A protein face built largely from strands poses a mixed chemical problem. Greasy side chains lie close to charged ones and to exposed backbone, so a binder must cover the former without stranding polar groups that have lost their water. Here that face belongs to a cohesin domain-containing protein from a Marinimicrobia bacterium, and its partner is a 73-residue minibinder.

Target sequence: MRWIKAQSLLLLFVLLGCRIEVHEATYDNPFDLDANKEKGIIPPALIFSPSRVKTTVGGSATMNIFALEVSGVGGVHAQVNYDATKLSVTSVTAGSFFSSAQSPIFIYEDNNGTLDVYVSYLGPEITVSGTGDIAIVVFNAKASGEAVVRYTSQSELLGSNDVPIKLNGLGQGVVNAK

Starting binder sequence: SKRGLLVQVLLQVENPTLQRIIAKFVENIVKNLVAKMPDDISNEKIAEIIRDHLDEKFKGKKIYVLSVEVQDQ

Predicted starting complex, target first:
């Protein structure tokens, strides 16, 4: 097993841009998703909508990255784990949550079991509040059975001036293929 | 081989929240790309692959990759 280390260094020329260096993995402190499931999700939260989808092997399942009663959102990083032996991602498109923002930036990366979605906007900082779809995710069901889809603790919403928004919960989704 | 790499990406981004989101994206992409690279790849080729991927992702989005540098640690 080989480790590749990356480090970040902040430069004095912040006015011209930012210098980003990638660090070795840091410790995560994930939310207790089982407790949240048992009690229901308390807003503000990220959930999946619908939270359960039934399909067939070879069929599609649409499951959206969904903001529940959030306020003042200027940026999103949603990191989603899914079982790559049972699901593959076939498309990721922007939801309507940011449709009122000028010049939205929507980027995603799918790396065999981990989907990252990044949303923000160009120009002056704008924030969006409410409930709605951040991203529309279509899965293909590769194998039968239940596949859990969950947010990692890397997921966050940012307000103005890159201030994190406290989330009370992260939801879980299930795709069941027969 | 037990070789560490320092990857430095310089971007032009003027909105602080966008800057933080893009930084998270770049960190993730660099880690994922480097993890897939063969052991005998040069640092110059690593930087080229990272830059090409970022340029494609930022196409049309007014986010500009100014430099990518890769060094041994």
């Amino acid at each position: 097993m080989r480790w590749i280390k990356a480090q970040s260094l902040l430069l004095l020329f912040v006015l011209l841009g930012c210098r980003i260096e990638v660090h070795e993995a840091t410790y995560d402190n994930p939310f207790d998703l089982d407790a949240n499931k048992e009690k229901g999700i308390i807003p503000p939260a990220l959930i999946f909508s619908p939270s359960r989808v039934k399909t067939t092997v070879g069929g599609s399942a649409t499951m959206n990255i969904f903001a529940l009663e959030v306020s003042g959102v200027g940026g999103v990083h949603a990191q989603v784990n899914y079982d790559a032996t049972k699901l593959s991602v076939t498309s990721v498109t922007a939801g309507s949550f940011f449709s009122s923002a000028q010049s939205p930036i929507f980027i995603y990366e799918d790396n065999n079991g981990t989907l990252d979605v990044y949303v923000s906007y160009l120009g002056p900082e704008i924030t969006v509040s409410g409930t709605g779809d951040i991203a529309i995710v279509v899965f293909n069901a590769k194998a039968s059975g239940e596949a859990v889809v969950r947010y990692t603790s890397q997921s966050e919403l940012l307000g103005s001036n890159d201030v994190p928004i406290k989330l009370n919960g992260l939801g879980q989704g299930v795709v069941n293929a027969k | 081989s037990k070789r560490g790499l320092l990857v430095q990406v310089l971007l032009q981004v003027e909105n602080p929240t966008l800057q933080r989101i893009i930084a998270k994206f770049v960190e993730n992409i660099v880690k994922n790309l480097v993890a897939k690279m063969p052991d005998d790849i040069s640092n110059e080729k690593i930087a080229e692959i990272i830059r090409d991927h970022l340029d494609e992702k930022f196409k049309g989005k007014k986010i500009y990759v100014l430099s990518v540098e890769v060094q041994d640690q």

All structures and outcomes come from computation, not from experiment. Each trial edits the running best, initially the starting binder, and is compared with it. Edited residues always belong to the binder.

## Trial 1: positions 11 and 26

Briefly, what does Leu11Ile + Val26Tyr do to predicted binding? It has little effect, and the pair is not kept. Position 11, in the first strand, and position 26, in the first helix, make no lasting target contact before or after. The binder shifts and its Glu14 comes against target Gly123, with no evident benefit.

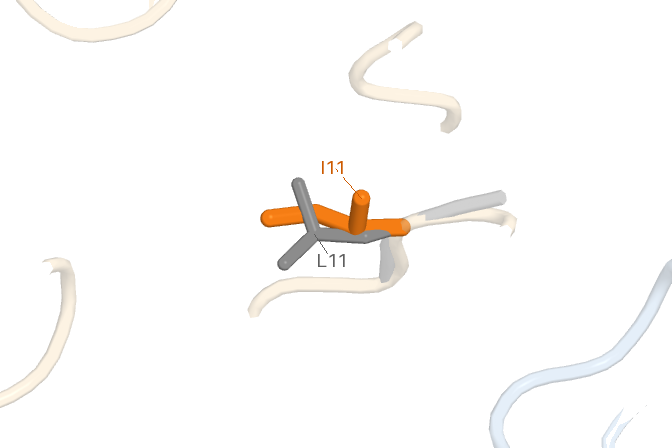
Leu11Ile is shown with the old binder overlaid on the new pose, the old side chain gray and the new one orange; target residues, blue in other close-ups, are too distant to appear. Throughout, dashed lines are the polar contacts of just the one model drawn; the text goes by what most predictions agree on, which may be fewer bonds.

## Trial 2: position 8

Is Gln8Lys enhancing, neutral or detrimental for predicted affinity? It is detrimental, and is dropped. Neither residue at this first-strand position steadily touches the target, but the pose moves and binder Lys36 loses its hydrogen bond to target Asn111. The contacts do not reveal how the added charge leads there.

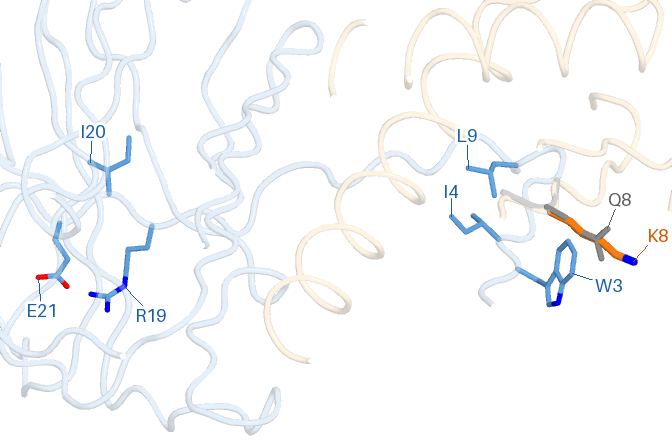
Gln8Lys is shown with target Trp3, Ile4, Leu9, Arg19, Ile20 and Glu21.

## Trial 3: position 22

Does Ile22Val impair binding in the model? Yes, predicted binding is impaired, so isoleucine stays. In the first helix, Ile22 grazes target Ile107, while valine, one carbon smaller, holds no contact.

As the binder resettles, its Asn15 trades target Glu125 for Leu122, and its Arg20 backbone gains a hydrogen bond to target Asp162. Binder Thr17 loses both its packing against target Gly74 and its hydrogen bond to Glu125, so the cost may be partly indirect.

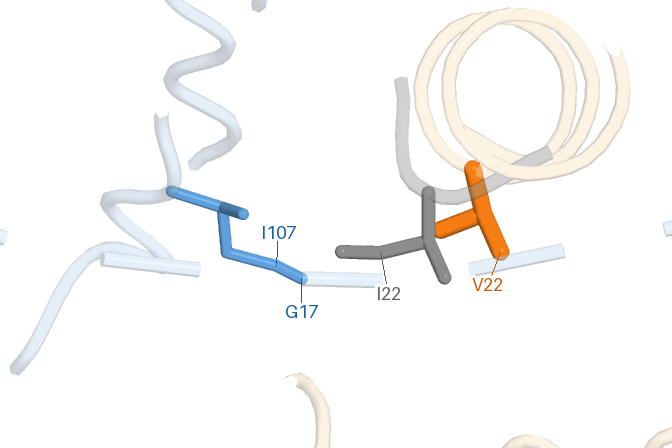
Ile22Val is shown with target Gly17 and Ile107.

## Trial 4: position 57

How should Lys57His rank against the running best in predicted binding? It ranks below, and is set aside. From the second helix, Lys57 forms a salt bridge with target Glu109 and a hydrogen bond to the backbone of target Tyr108. Histidine rests against target Ile107 and hydrogen-bonds to Glu109. Being shorter and mostly uncharged, it is probably a poor substitute for lysine's long cationic arm. The pose also shifts, costing binder Thr17 its hydrogen bonds to target Glu125 and Gly159.

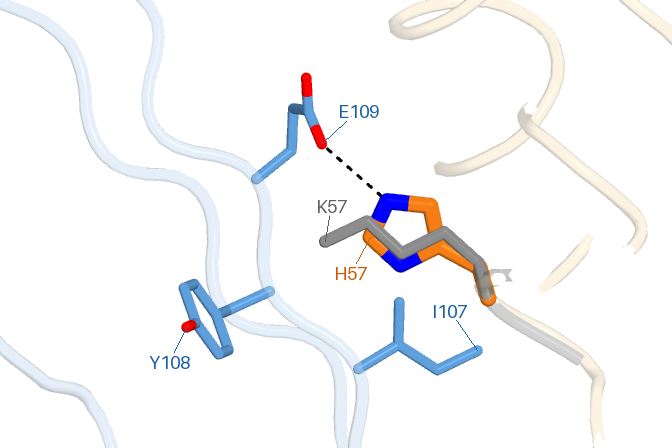
Lys57His is shown in overlay with target Ile107, Tyr108 and Glu109.

## Trial 5: position 10

Is Leu10Phe expected to compromise binding? Yes, modelled binding is compromised, and leucine remains. This first-strand position has no stable target contact with either side chain. Elsewhere, binder Asn15 and Thr17 let go of target Glu125, and Thr17 loses its hydrogen bond to the backbone of target Asn161. The bulkier ring may disturb the binder's own packing and so displace that loop.

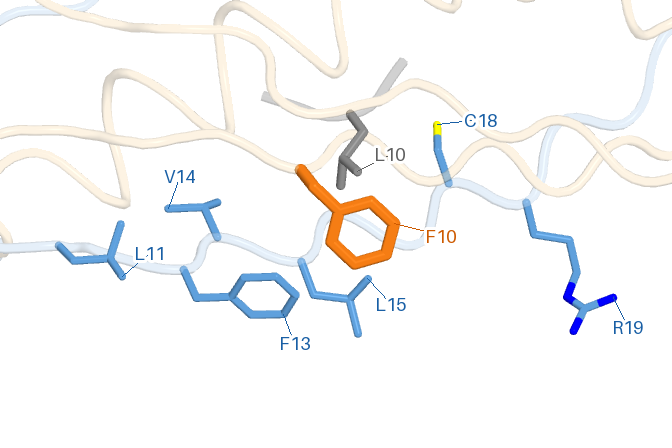
Leu10Phe is shown with target Leu11, Phe13, Val14, Leu15, Cys18 and Arg19.

## Trial 6: position 25

How does Phe25Leu affect the computed favourability of binding? It is essentially unaffected, so phenylalanine stays. Although the pose moves, leucine at this first-helix position covers the same target residues as the ring, Ile107 and Tyr118. The patch appears to accept a hydrophobic partner whether or not it is aromatic.

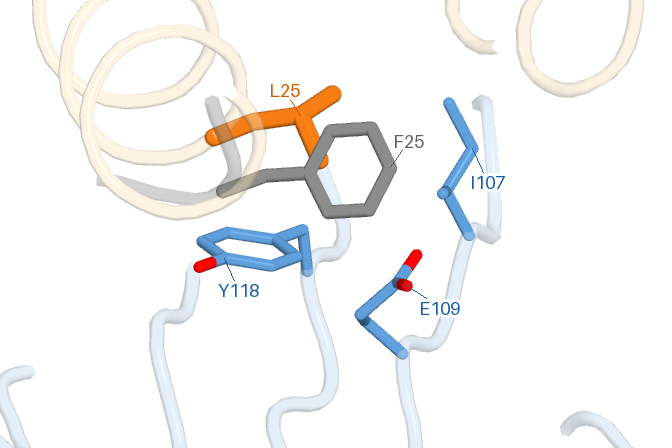
Phe25Leu is shown with target Ile107, Glu109 and Tyr118.

## Trial 7: position 15

In short, what does Asn15Gly do to predicted binding? It improves it, and this variant becomes the running best. In the loop before the first helix, Asn15 hydrogen-bonds to the backbone of target Gly123 and leans on target Glu125. Glycine keeps neither contact in the shifted pose, so direct contacts do not explain the gain. Lacking a side chain, it may let the loop adopt backbone angles or a close approach that asparagine resists.

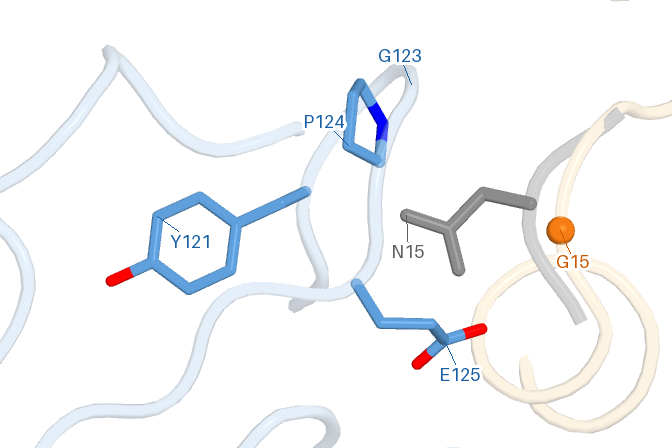
Asn15Gly is shown with target Tyr121, Gly123, Pro124 and Glu125.

## Trial 8: position 15

Is the predicted effect of Gly15Arg on affinity enhancing, neutral or detrimental? It is strongly detrimental, and glycine is retained. Where glycine has no steady partner, arginine only brushes target Leu122 and Pro124. Binder Pro16 leaves target Asn161 and binder Thr17 leaves target Gly74 and Leu158, although the binder's Arg20 backbone gains a hydrogen bond to target Asp162. A long side chain plausibly restricts the loop while offering little in return.

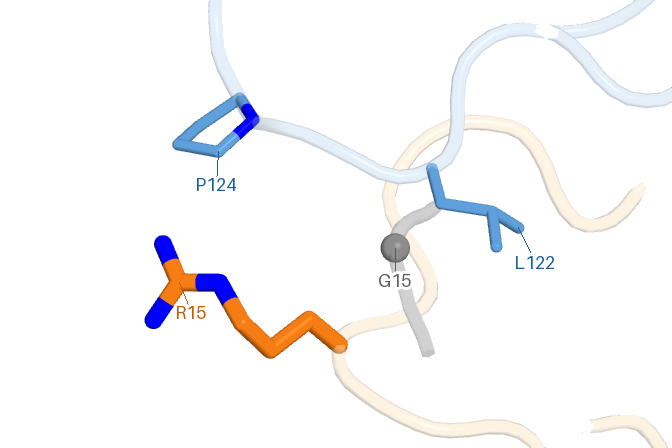
Gly15Arg is shown in overlay with target Leu122 and Pro124.

## Trial 9: position 17

Does Thr17Tyr impair modelled binding? Yes, severely, and the edit is discarded. In the loop, Thr17 nestles against target Gly74 and Leu158 and hydrogen-bonds to the backbone of target Gly159, Asn161 and Asp162. Tyrosine gives these up and lies against target Ile105, Ser120 and Leu122.

Its neighbours move too: binder Pro16 goes from target Asn161 to Leu122, and binder Leu18 from target Ile105 to Gly74, gaining a backbone hydrogen bond to Ser120. The large ring probably cannot supply the close-range hydrogen bonding of a small polar residue.

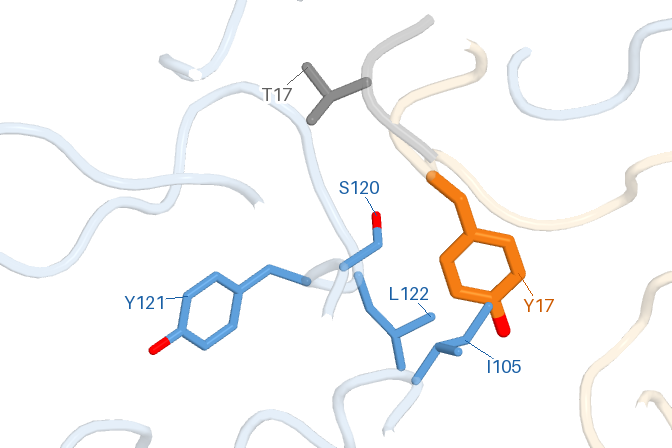
Thr17Tyr is shown in overlay with target Ile105, Ser120, Tyr121 and Leu122.

## Trial 10: position 23

Where does Ala23Trp rank against the running best in predicted binding? It ranks above, and is carried forward alongside Gly15. Neither alanine nor tryptophan at this first-helix position makes a persistent target contact in this comparison.

The pose changes, however. Binder Pro16 leaves target Asn161 to sit against target Gly123, with a hydrogen bond between their backbones. Binder Thr17 gives up target Gly74 and Leu158 and hydrogen-bonds to target Ser120. This reseating of the loop may account for the gain, though how tryptophan brings it about is unclear.

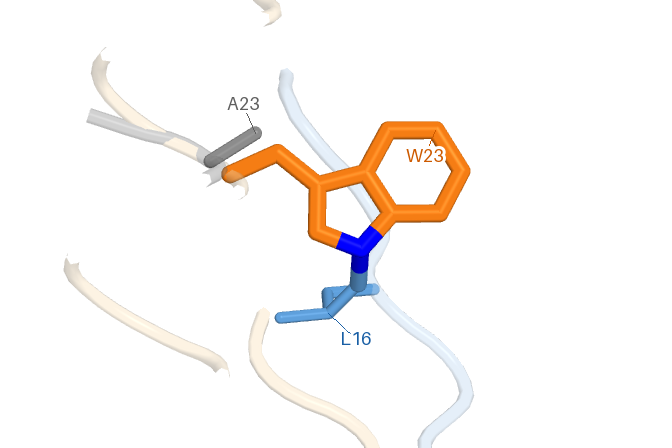
Ala23Trp is shown in overlay with target Leu16.

## Trial 11: positions 5 and 20

Does Leu5Phe + Arg20Asp compromise predicted binding? Yes, it does, and neither edit is kept. Position 5, in the first strand, has no steady target partner either way. In the first helix, Arg20 lies along target Glu156, Leu158 and Asp162 and forms a salt bridge with Glu156. Aspartate keeps a backbone hydrogen bond and packing with Asp162, but loses the bridge and sets one negative charge beside another.

Binder Pro16 and Thr17 also lose hydrogen bonds in the shifted pose. Charge reversal at an acidic patch is the likelier cause, but the edits are not tested separately.

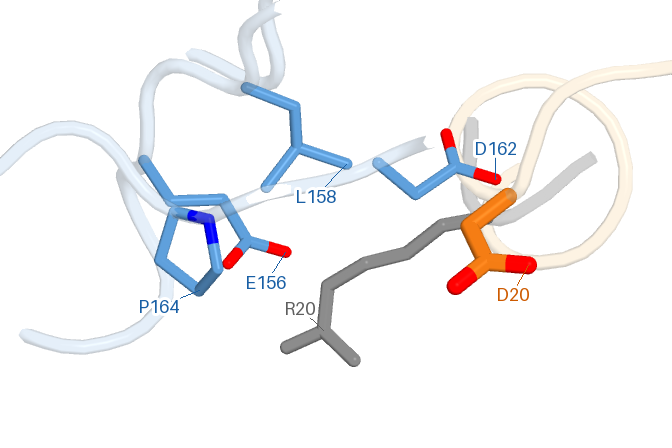
Arg20Asp is shown with target Glu156, Leu158, Asp162 and Pro164.

## Trial 12: positions 7 and 25

How does the computed favourability of binding respond to Val7Ile + Phe25Tyr? It stays about the same, and the running best stands. Position 7, in the first strand, shows no lasting target contact here with either residue. Tyr25 preserves the packing against target Ile107 and Tyr118 and adds a hydrogen bond to target Glu109. That bond may only repay the cost of taking water from the two groups, although the paired edit and a shift in pose leave this uncertain.

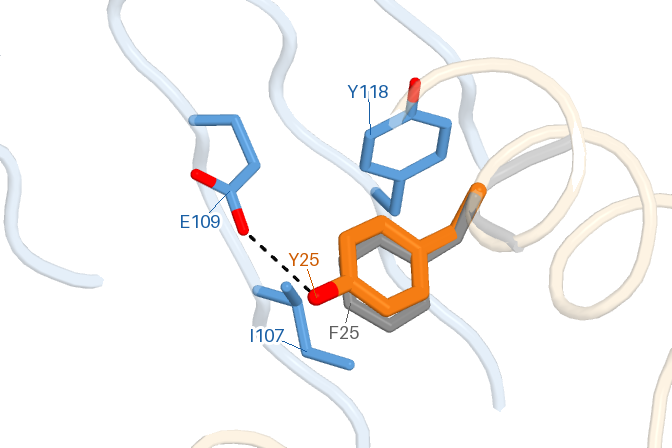
Phe25Tyr is shown in overlay with target Ile107, Glu109 and Tyr118.

## Trial 13: position 18

Briefly, what does Leu18Tyr do to modelled binding? It impairs it greatly, so leucine stays. In the running best, this loop residue fits against target Gly74, Tyr121 and Asp162, and its backbone hydrogen-bonds to target Ser120. Tyrosine loses Asp162 but keeps the rest, reaches target Gly75 and Gly159, and hydrogen-bonds to the backbone of target Ile126.

These added contacts do not explain the fall. One possibility is that the ring is too large for the space and forces a less favourable pose.

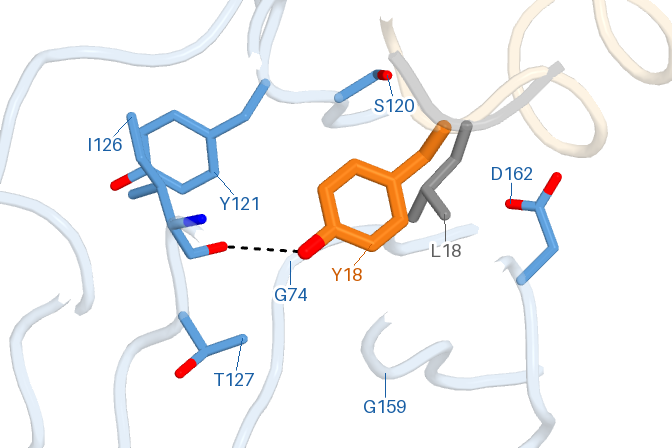
Leu18Tyr is shown in overlay with target residues including Gly74, Ser120, Tyr121, Ile126 and Gly159.

## Trial 14: position 19

Should Gln19Arg be classed as enhancing, neutral or detrimental for predicted affinity? It is roughly neutral, and is not adopted. The pose shifts, but both residues at this first-helix position hydrogen-bond to target Asp162 through their backbone, which probably explains why the side chain matters little.

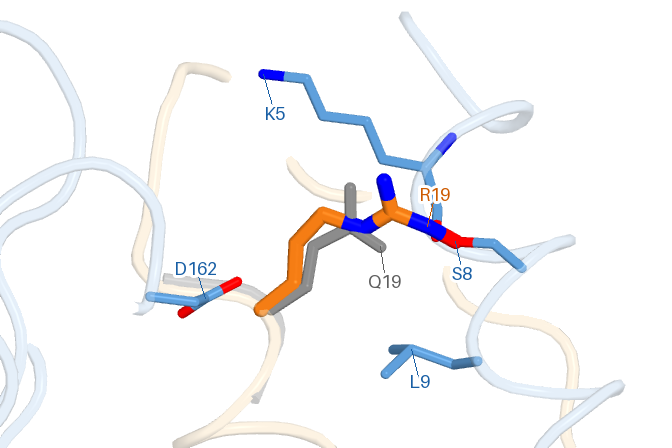
Gln19Arg is shown in overlay with target Lys5, Ser8, Leu9 and Asp162.

## Trial 15: position 28

Is Asn28Lys predicted to impair binding? No, computed binding is left about intact, and asparagine stays. From the first helix, Asn28 hydrogen-bonds to target Asp116 and Tyr118. Lysine replaces those bonds with a salt bridge to Asp116, apparently an even exchange.

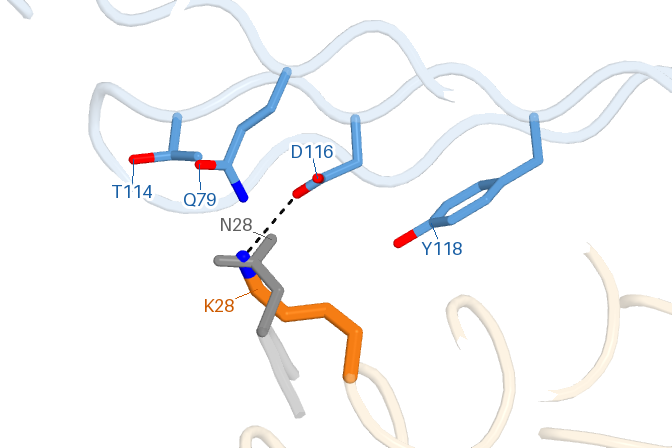
Asn28Lys is shown with target Gln79, Thr114, Asp116 and Tyr118.

## Trial 16: position 15

How does Gly15Met rank against the running best in predicted binding? It ranks far below, and is dropped. Gly15 now skims target Leu122 and Gly123, and methionine presses against both. Binder Ile21 and Trp23 gain contact with target Gly75 and Ala6 respectively, but binder Pro16 loses its packing against Gly123, as Thr17 does against Leu122. Glycine outranks asparagine, arginine and methionine alike, which suggests that the loop needs smallness or backbone freedom here.

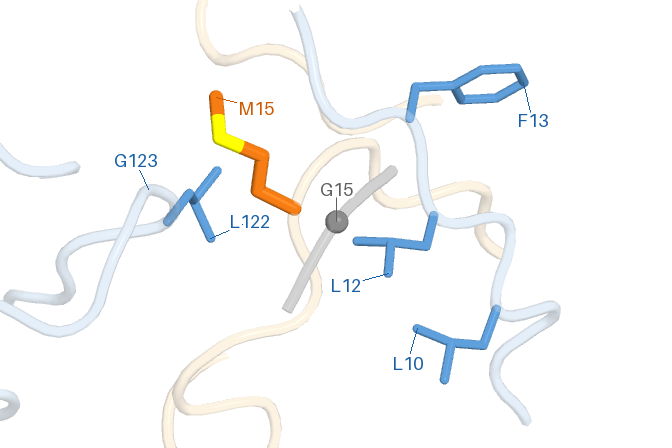
Gly15Met is shown with target Leu10, Leu12, Phe13, Leu122 and Gly123.

## Trial 17: positions 4 and 53

Does Gly4Pro + His53Lys compromise binding in the model? It does not; it strengthens predicted binding, and both edits are kept. Position 4, in a loop near the binder's N-terminus, has no stable target contact before or after. In the second helix, His53 hydrogen-bonds to target Glu109, whereas lysine forms a salt bridge with it in the shifted pose. A full positive charge may suit that carboxylate, and proline may stiffen its loop, but neither edit can be credited alone.

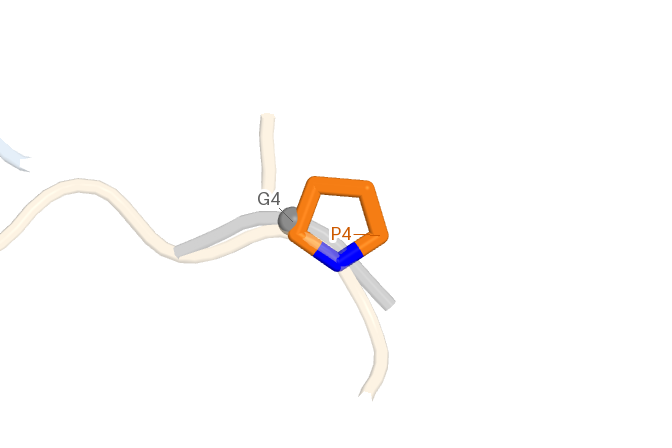
Gly4Pro is shown in overlay, with no target residue near enough to be drawn.

## What this target wants

The overall best carries Gly4Pro + Asn15Gly + Ala23Trp + His53Lys. It ranks far above the starting binder in predicted binding, and its interface is modelled with confidence.

Final binder sequence: SKRPLLVQVLLQVEGPTLQRIIWKFVENIVKNLVAKMPDDISNEKIAEIIRDKLDEKFKGKKIYVLSVEVQDQ

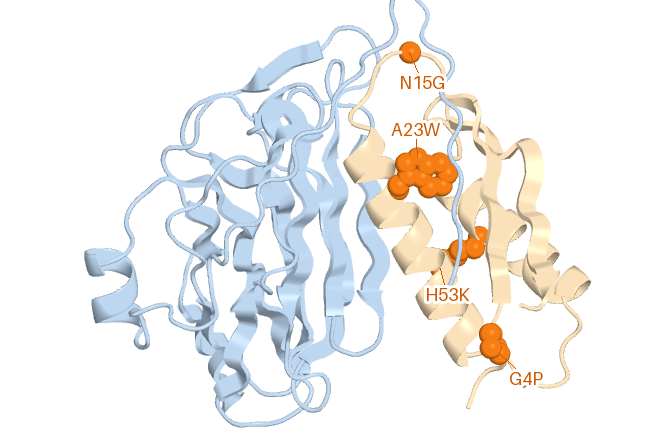
The whole final complex is shown with the target pale blue, the binder pale orange and the side chains that differ from the start as orange spheres.

The predictions favour a hydrophobic centre on the binder's first helix. Ile21, never edited, covers target Val76, His77, Tyr118, Ser120 and Leu158. Position 25 covers target Ile107 and Tyr118, with phenylalanine, leucine and apparently tyrosine all serving. Isoleucine is preferred to valine at 22, and tryptophan to alanine at 23; in the final complex, Trp23 rests against target Ile4 and Ala6.

Around that centre, they favour positive charge facing the target's acids: binder Arg20 and Lys24 at target Glu156, and binder Lys53 and Lys57 at target Glu109. Binder position 28 can meet target Asp116 with either asparagine or lysine.

The largest penalties fall in the binder loop that follows target Ser120 to Gly123. There the predictions favour glycine at 15, small polar threonine at 17 and aliphatic leucine at 18. Above all, they argue against bulkier residues at these positions, even ones that add contacts. They also disfavour histidine at 57, probably an acid at 20, and lysine at 8 or phenylalanine at 10, although those two strand positions make no steady contact with the target.